# Editing an antibody Fv against ribosome-binding factor A

The target is ribosome-binding factor A from a Magnetococcales bacterium, a protein that helps the small ribosomal subunit mature.

Target sequence: MKEMSVRQERVAEQIREALGQSLSKGGFKNPLIDGMISIPHVWISPDLRNARVFFTTLNDADQDMTKEVAKALNAEAFRFQQELTKFSRKSTPRLKFIPDEDTARTARIEALFNQIGVGA

The site spans the N-terminal tail, a sheet bearing His41, Trp43, Arg52, Phe54, Lys96 and Ile98, the acidic stretch Asp100 to Asp102, and neighboring helices.

Starting Fv: VH: EVKLVESGGDLVKPGGSLKLSCAASGFTFSDYAMSWVRQTPDKRLEWVATITSSGGRTYYPDSVKGRFTISRDNAKNTLYLQMSSLKSEDTAMYYCARLSRSFPYAMAYWGQGTTVTVSS VL: DIELTQSPSSLTVTAGEKVTMSCKSSQSLDEDDDPWNTLTWYQQKPGQPPKLLIYWVSFRASGVPDRFTGSGSGRDFTLTISSVQAEDLAVYYCQNKYGFRVTFGAGTKLELK

Structure prediction before any mutation:
Amino acid sequence: MKEMSVRQERVAEQIREALGQSLSKGGFKNPLIDGMISIPHVWISPDLRNARVFFTTLNDADQDMTKEVAKALNAEAFRFQQELTKFSRKSTPRLKFIPDEDTARTARIEALFNQIGVGA
Amino acid sequence: EVKLVESGGDLVKPGGSLKLSCAASGFTFSDYAMSWVRQTPDKRLEWVATITSSGGRTYYPDSVKGRFTISRDNAKNTLYLQMSSLKSEDTAMYYCARLSRSFPYAMAYWGQGTTVTVSS
Amino acid sequence: DIELTQSPSSLTVTAGEKVTMSCKSSQSLDEDDDPWNTLTWYQQKPGQPPKLLIYWVSFRASGVPDRFTGSGSGRDFTLTISSVQAEDLAVYYCQNKYGFRVTFGAGTKLELK
């Protein structure tokens, strides 16, 4: 069984890229929403109305902090949905931000190296 | 095509040890968290162990904690369950399952199972 | 720990009948407390491993016929088969995950008369 169809995969990747760009631009009042948050994966429902947005932070070992980051991101869901309307004339999906605890360690190491400019 | 094949099930005496294997093919094994789930003779399903995609974290219920060890070799596309101090209540069909990346509580793919019988 | 109670333990019905089975959790399932704290259904036919049927309360897995409907919230969840077919003879299990812990219900066995 595939988790997503080709259509769902394409839309999910568009969402992942758009939200990643929004996070890197910054401008959020809540300090928990910073540029070190990344989005390694997005799932979208078959009807394209619900998206689960998986995110990582630098300190994924702190489960209480991760829950607070999730609350902060979900409280800003409307702002993130507005970024999606710039790329689609269809109704935008409802977003739910969820910690991606399975892949966070490796992605965090790569993000840290990219942040400090270690290219090789 | 996703394929999971368990092996290593056997008849063992109480207090004995046994190592189960699950050979994976048809997908990128290192991208997915994996679980062992057993089905006892009364047809109840019991979760036994979970391991993250990298192998960095493992989880167990109290009933097997300290006796069972889940591990994986991503280079060989193989999942393992090392069982020790076996008890009669460990008698079951043991399945390996691939967790959904988007819904890691959902076991989208199961093997055919391998039977472990613990009796004197 | 969250306990799941399925009822009835078995059902005998005639082909074409509507079937409803219940899964009740010991605590209200709240995705804000844990994003994985929700309900999943599996179908297991004789001699086969379990098969994912419904996830996220009401979403059918790929290849699952429209006659299967999942619903519910809080503590009370149902699986409905609108018109039972012969191939639906199986045991149906509900499942929850809370934190890292996975819990299955005891199952509901569906038989045809």

Binder residues carry H: (heavy) or L: (light) and are numbered sequentially along each chain; target residues have no prefix. All structures and binding outcomes here are computed, not measured. Each mutant is made from and compared with the working design, the best so far.

## L:Thr38Gly

L:Thr38, in CDR-L1, makes no lasting contact with the target. Replacing it is predicted to leave binding unchanged. Glycine makes no contact either, although the H:Ser102 backbone gains a hydrogen bond to Arg52. The starting Fv remains the working design.

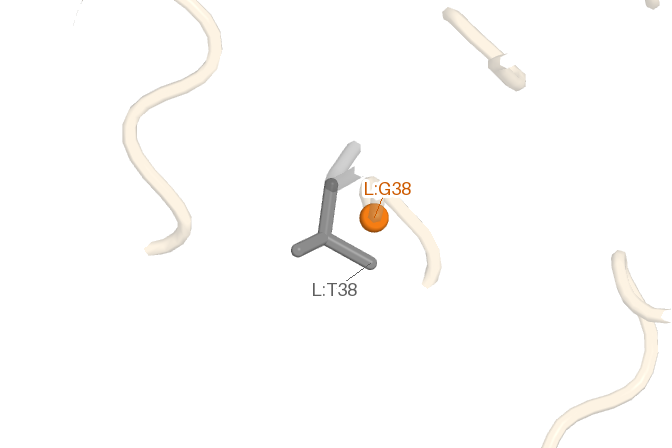
The site of L:Thr38Gly, with no target residue near enough to draw; close-ups show old side chains in gray, new ones in orange and target residues in blue. Only one of the repeated predictions is pictured each time, with dashes for its possible hydrogen bonds; the description keeps to bonds found in a majority of the models.

## L:Tyr55Trp

The framework residue L:Tyr55 rests against Trp43. Tryptophan is expected neither to help nor to hurt, and is not kept. The larger ring meets Glu3 instead. Elsewhere, new packing at Pro99 and Glu101 may offset the loss of the L:Asp32 salt bridge to Lys96 and of L:Trp36 packing on Phe54.

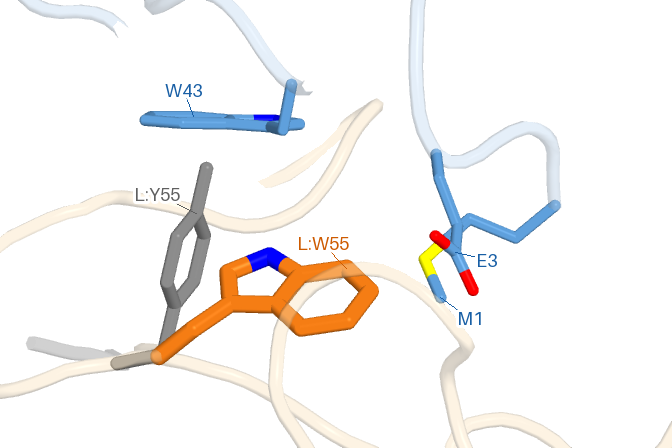
L:Tyr55Trp with Met1, Glu3 and Trp43.

## H:Arg98Val + L:Asp32Ser

H:Arg98, at the base of CDR-H3, grazes Met1, while L:Asp32 in CDR-L1 pairs with Lys96. Predicted binding stays about level, so neither edit is retained. Valine and H:Tyr32 now lie against Met1, and serine abandons Lys96. Nonpolar contact with the methionine may compensate for the missing salt bridge.

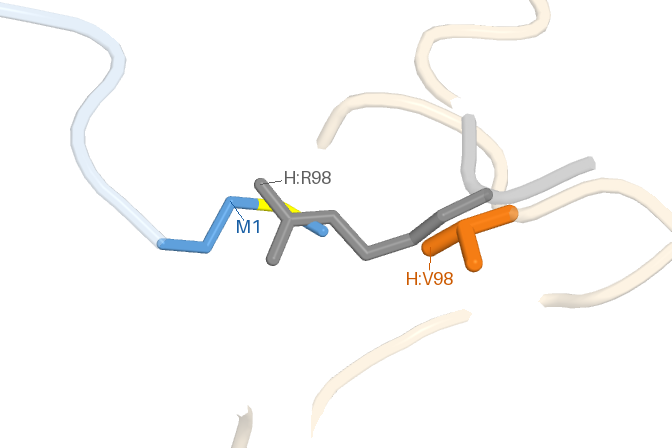
H:Arg98Val beside Met1.

## H:Gly56Leu + H:Ser102Ile

H:Gly56 in CDR-H2 has no steady partner. H:Ser102 in CDR-H3 hydrogen-bonds to Glu3 and His41 and sits against Trp43. The pair of edits is predicted to diminish binding and is discarded.

The Fv shifts, with leucine only brushing Ala107. Isoleucine contacts Glu3 and Trp43, but its side chain cannot hydrogen-bond, and neighboring H:Arg101 lets go of Glu3 and His41. Losing this polar network is a plausible cause, though the leucine may contribute.

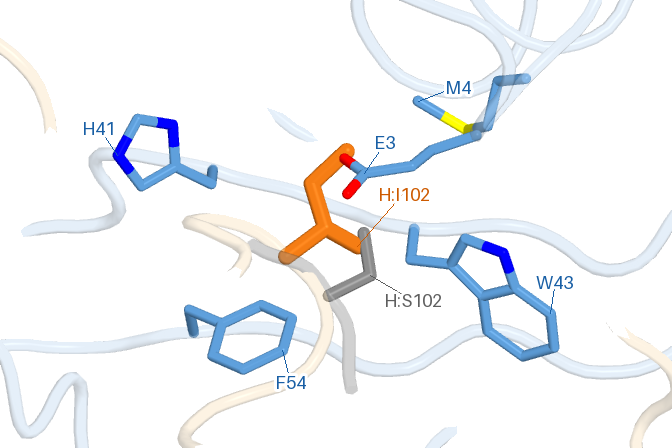
H:Ser102Ile among Glu3, Met4, His41, Trp43 and Phe54.

## H:Asp31Gly + L:Pro35Ser

H:Asp31 in CDR-H1 lies just within reach of Asp102. L:Pro35 in CDR-L1 touches Ile98 and makes a backbone hydrogen bond to Arg52. No clear change in binding is predicted, and the working design stands. Glycine still skims Asp102, serine loses the proline's contacts, and L:Trp36 moves from Phe54 and Ile98 to Lys96 as the pose shifts. CDR-L1 apparently has alternative ways to settle.

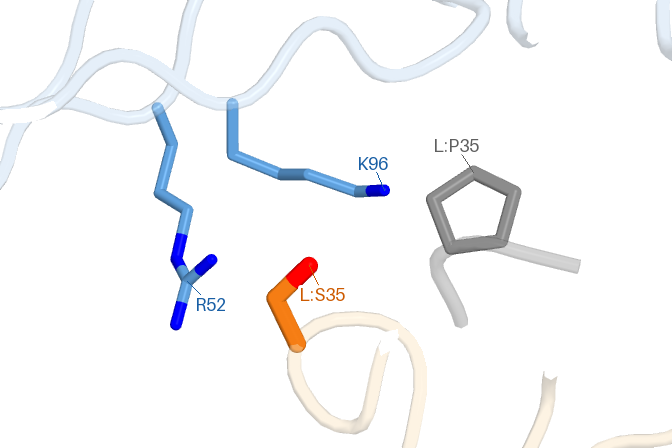
L:Pro35Ser with Arg52 and Lys96, the old binder overlaid on the new pose.

## H:Ser102Asn + H:Phe103Lys

H:Ser102 bonds to Glu3 and His41, and its CDR-H3 neighbor H:Phe103 lies against Trp43 and Arg52. This mutant is expected to hurt binding severely and is dropped. No reliable complex emerges, so new contacts cannot be read. Lysine would remove an aromatic ring and bring positive charge near Arg52, but its effect cannot be separated from the asparagine's.

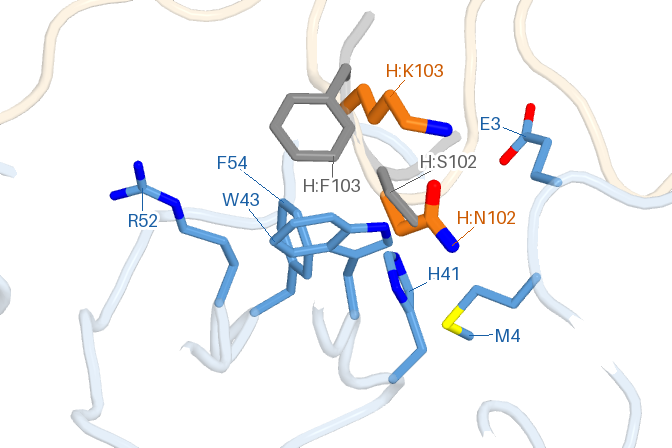
H:Ser102Asn + H:Phe103Lys with Glu3, His41, Trp43 and Arg52 among the nearby residues.

## L:Ser62Phe

L:Ser62 in CDR-L2 makes glancing contact with Met1 and Lys2. With phenylalanine, predicted binding is much the same, and the edit is set aside. The ring settles on Met1, but the pose moves and CDR-L1 releases Lys96, Phe54 and Ile98, perhaps canceling any benefit.

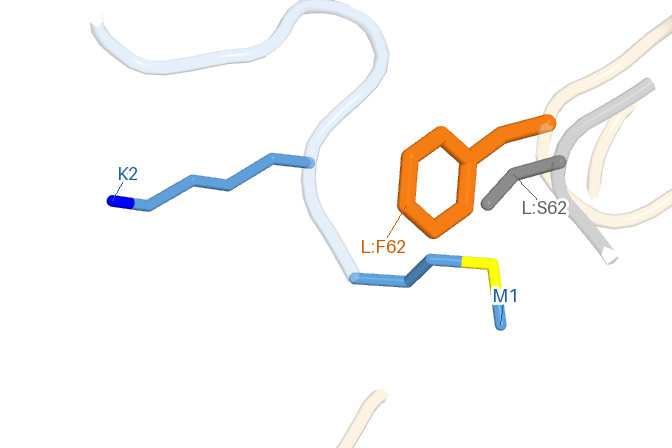
L:Ser62Phe beside Met1 and Lys2.

## H:Tyr109Ile

H:Tyr109 in CDR-H3 covers Met1 and hydrogen-bonds to its backbone. Isoleucine is expected to make little difference, so tyrosine stays. The new side chain scarcely reaches Met1, and L:Pro35 leaves Ile98. Holding the very end of the target, which is probably mobile, seems to be worth little.

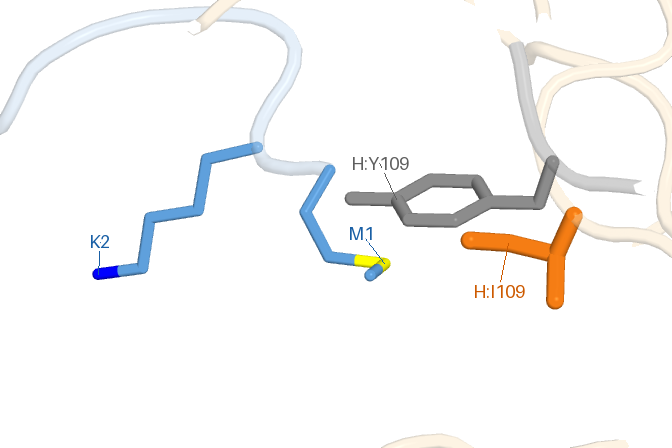
H:Tyr109Ile beside Met1 and Lys2.

## L:Tyr55Val

This edit shrinks the framework side chain that meets Trp43. The prediction is neutral, and valine is not adopted. It makes no steady contact, while L:Trp36 trades Phe54 and Ile98 for Lys67 and Pro99. With both larger and smaller residues tolerated, the tyrosine's contact looks dispensable.

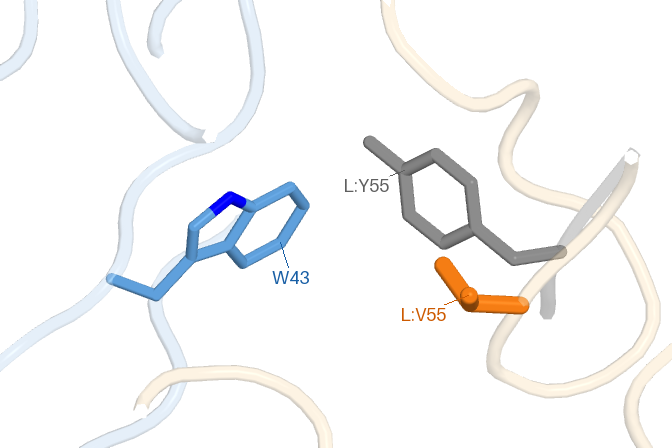
L:Tyr55Val beside Trp43.

## H:Ser53Asp + H:Ser102Thr

H:Ser53 in CDR-H2 hydrogen-bonds to the target's Asp102 through backbone and side chain; H:Ser102 engages Glu3, His41 and Trp43. Together the edits are predicted to diminish binding sharply, and both are dropped. The complex is too uncertain to interpret. The new aspartate could repel Asp102, and threonine's extra methyl could crowd its neighbors, but neither is tested alone.

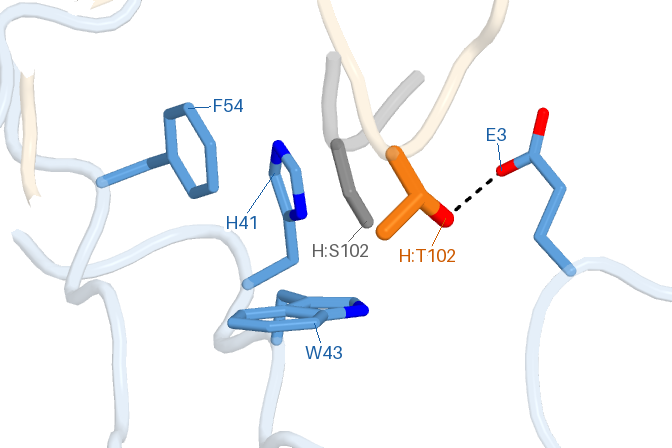
H:Ser102Thr among Glu3, His41, Trp43 and Phe54.

## H:Arg101Lys + L:Asp33Gly

H:Arg101 in CDR-H3 leans on His41 and bonds to Glu3 through its backbone. L:Asp33 in CDR-L1 only brushes Lys67. Binding is expected to hold steady, and the mutant is not pursued. Lysine keeps the backbone bond and the positive charge, which may suffice in this pose, though it leaves His41. Glycine has no steady partner.

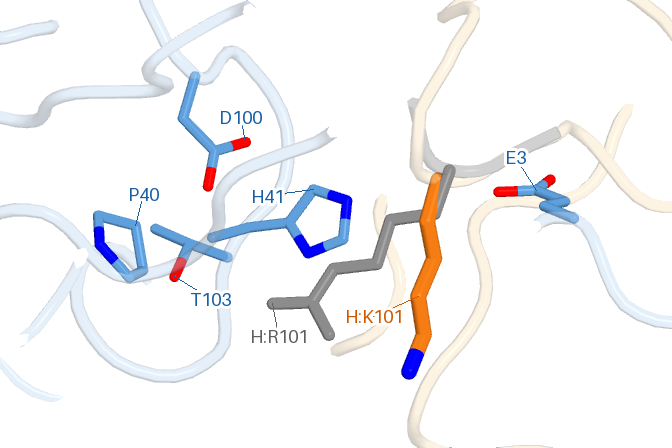
H:Arg101Lys with Glu3, Pro40, His41, Asp100 and Thr103.

## H:Ser102Asp + H:Pro104Asp

H:Ser102 is bonded to Glu3 and His41 beside Trp43, whereas H:Pro104, also in CDR-H3, has no lasting target contact. The mutant is predicted to boost binding and becomes the working design.

The pose shifts. H:Asp102 hydrogen-bonds to His41, makes a backbone hydrogen bond to Trp43, and packs against Glu3, Met4 and Trp43. H:Asp104 makes no steady contact. H:Arg101 gives up its bond to Glu3 but reaches Phe54 and forms a salt bridge with Asp100, while H:Phe103 leaves Trp43. H:Asp102 lies near the like charge of Glu3, but a new salt bridge from H:Arg98 to Glu3 may ease that repulsion. The gain probably reflects this wider rearrangement.

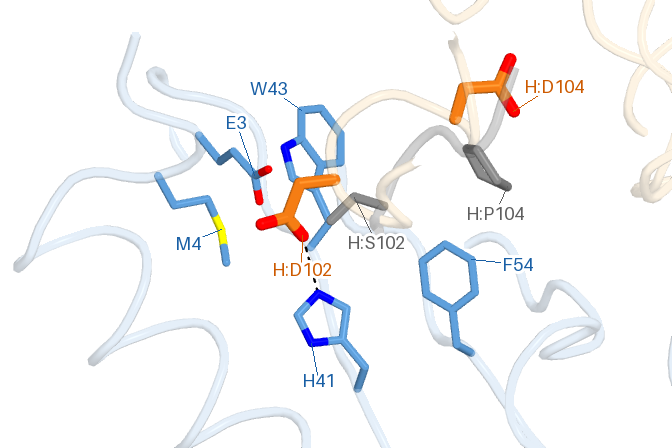
H:Ser102Asp + H:Pro104Asp with Glu3, Met4, His41, Trp43 and Phe54.

## H:Asp102Ser

This edit restores serine in place of the aspartate that engages His41, Trp43, Glu3 and Met4, leaving H:Asp104 intact. It is expected to hurt, so H:Asp102 stays. Serine hydrogen-bonds to Glu3 but loses the other partners. The aspartate therefore matters in this background, probably because its hold on His41 and Trp43 outweighs the repulsion from Glu3.

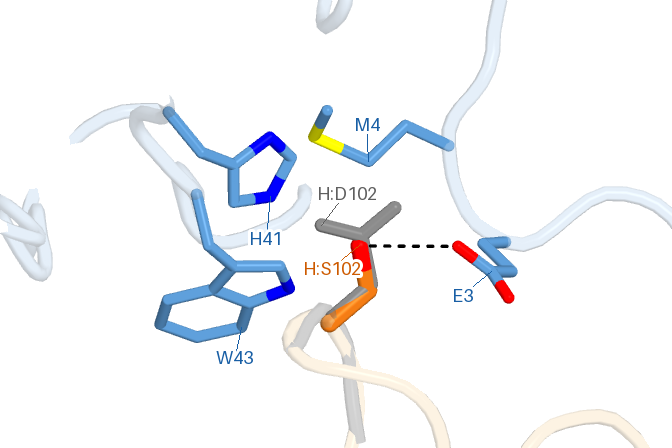
H:Asp102Ser among Glu3, Met4, His41 and Trp43.

## H:Arg101Ile + H:Asp102Gly

H:Arg101 now lies across His41 and Phe54 and pairs with Asp100, while H:Asp102 bonds to His41 and Trp43. A large loss of binding is predicted, and the working design is retained. No dependable pose is found. Removing both charged side chains plausibly dismantles the center of the interface, although each edit's share is unknown.

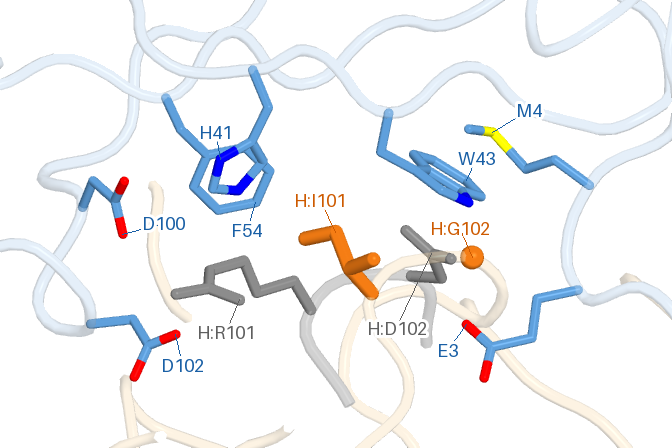
H:Arg101Ile + H:Asp102Gly with target residues including His41, Trp43, Phe54 and Asp100.

## H:Ser53Glu + L:Phe100Leu

H:Ser53 hydrogen-bonds to the target's Asp102, and L:Phe100 in CDR-L3 rests on Glu101 and Asp102. These edits are predicted to diminish binding and are not kept. Glutamate puts negative charge beside Asp102, which loses its packing with both L:Leu100 and H:Tyr105; leucine retains only Glu101. H:Thr52 and H:Ser54 form new hydrogen bonds to Asp102, apparently without making up the difference. Repulsion would fit the H:Ser53Asp mutant too, but lost aromatic contact may also count.

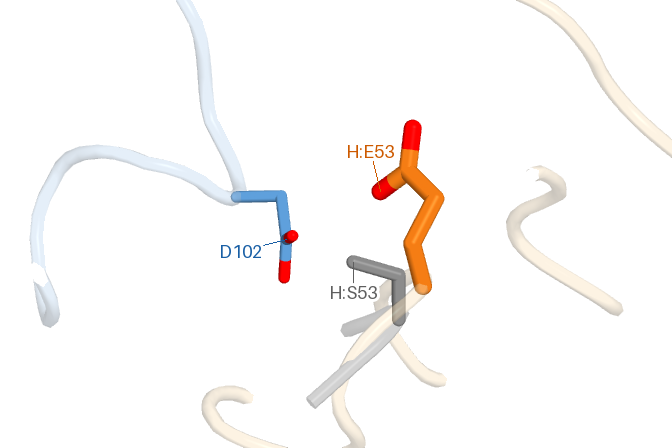
H:Ser53Glu beside the target's Asp102.

## L:Thr38Gly with H:Asp102 and H:Asp104

L:Thr38 still has no steady target contact. In this background glycine is expected to help, and the mutant becomes the working design. Glycine gains no partner, and H:Asp102 loses its Met4 contact and backbone bond to Trp43, so the contacts do not explain the gain. An edit that is neutral in one background can evidently matter in another.

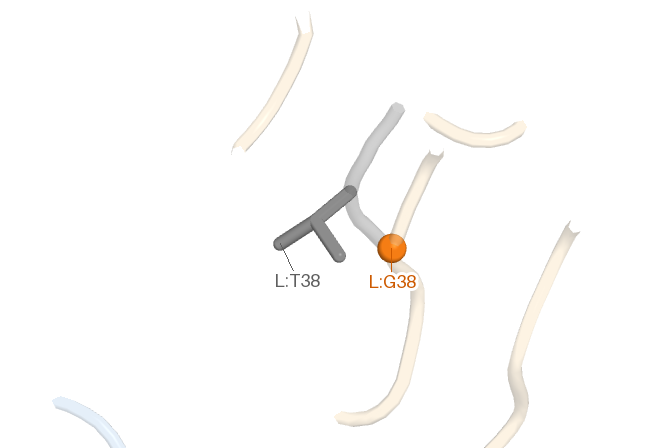
The site of L:Thr38Gly, with no target residue near enough to draw.

## The resulting design

The best design carries H:Ser102Asp + H:Pro104Asp + L:Thr38Gly. It is predicted to bind far better than the starting Fv, with moderate confidence in the modelled interface.

Final Fv: VH: EVKLVESGGDLVKPGGSLKLSCAASGFTFSDYAMSWVRQTPDKRLEWVATITSSGGRTYYPDSVKGRFTISRDNAKNTLYLQMSSLKSEDTAMYYCARLSRDFDYAMAYWGQGTTVTVSS VL: DIELTQSPSSLTVTAGEKVTMSCKSSQSLDEDDDPWNGLTWYQQKPGQPPKLLIYWVSFRASGVPDRFTGSGSGRDFTLTISSVQAEDLAVYYCQNKYGFRVTFGAGTKLELK

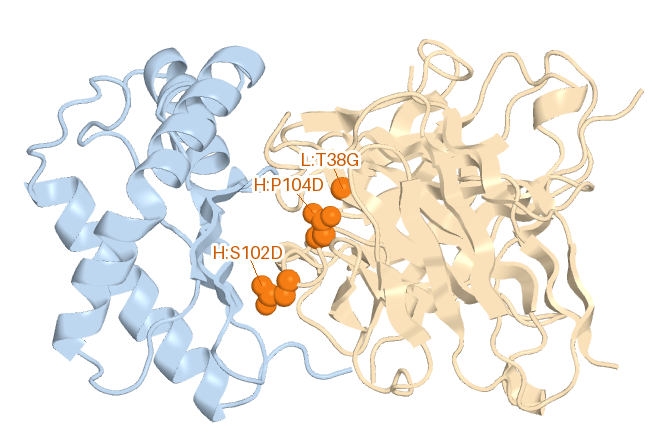
The final complex, with the target pale blue, the binder pale orange and side chains that differ from the start as orange spheres.

## What this target wants from a binder

The predictions favor a polar, charged CDR-H3 at the center of the site. The best-supported choice is aspartate at H:102, bonded to His41 and packed against Trp43. Around it, H:Arg101 pairs with Asp100 and covers His41 and Phe54, while H:Arg98 and H:Ser100 hold Glu3. Glycine at L:38 is favored alongside H:Asp102 and H:Asp104; the separate contribution of H:Asp104 is unknown.

At the target's Glu101 and Asp102, the models favor a small neutral hydrogen-bonding residue at H:53 with aromatic support from H:Tyr105 and L:Phe100. In the final model, L:Trp56 also covers Trp43, Arg52, Phe54 and Ile98, and CDR-L1 acids pair with Arg52, Lys67 and Lys96, though the Lys96 bridge was often lost without predicted cost. Edits at L:55, L:62 and H:109 made little predicted difference in the starting Fv.

The predictions argue against acids at H:53, against replacing H:Asp102, and against stripping the charge from H:101 or the rings from H:103 and L:100. Apart from the return to serine at H:102, these cautions rest on paired edits and are less certain.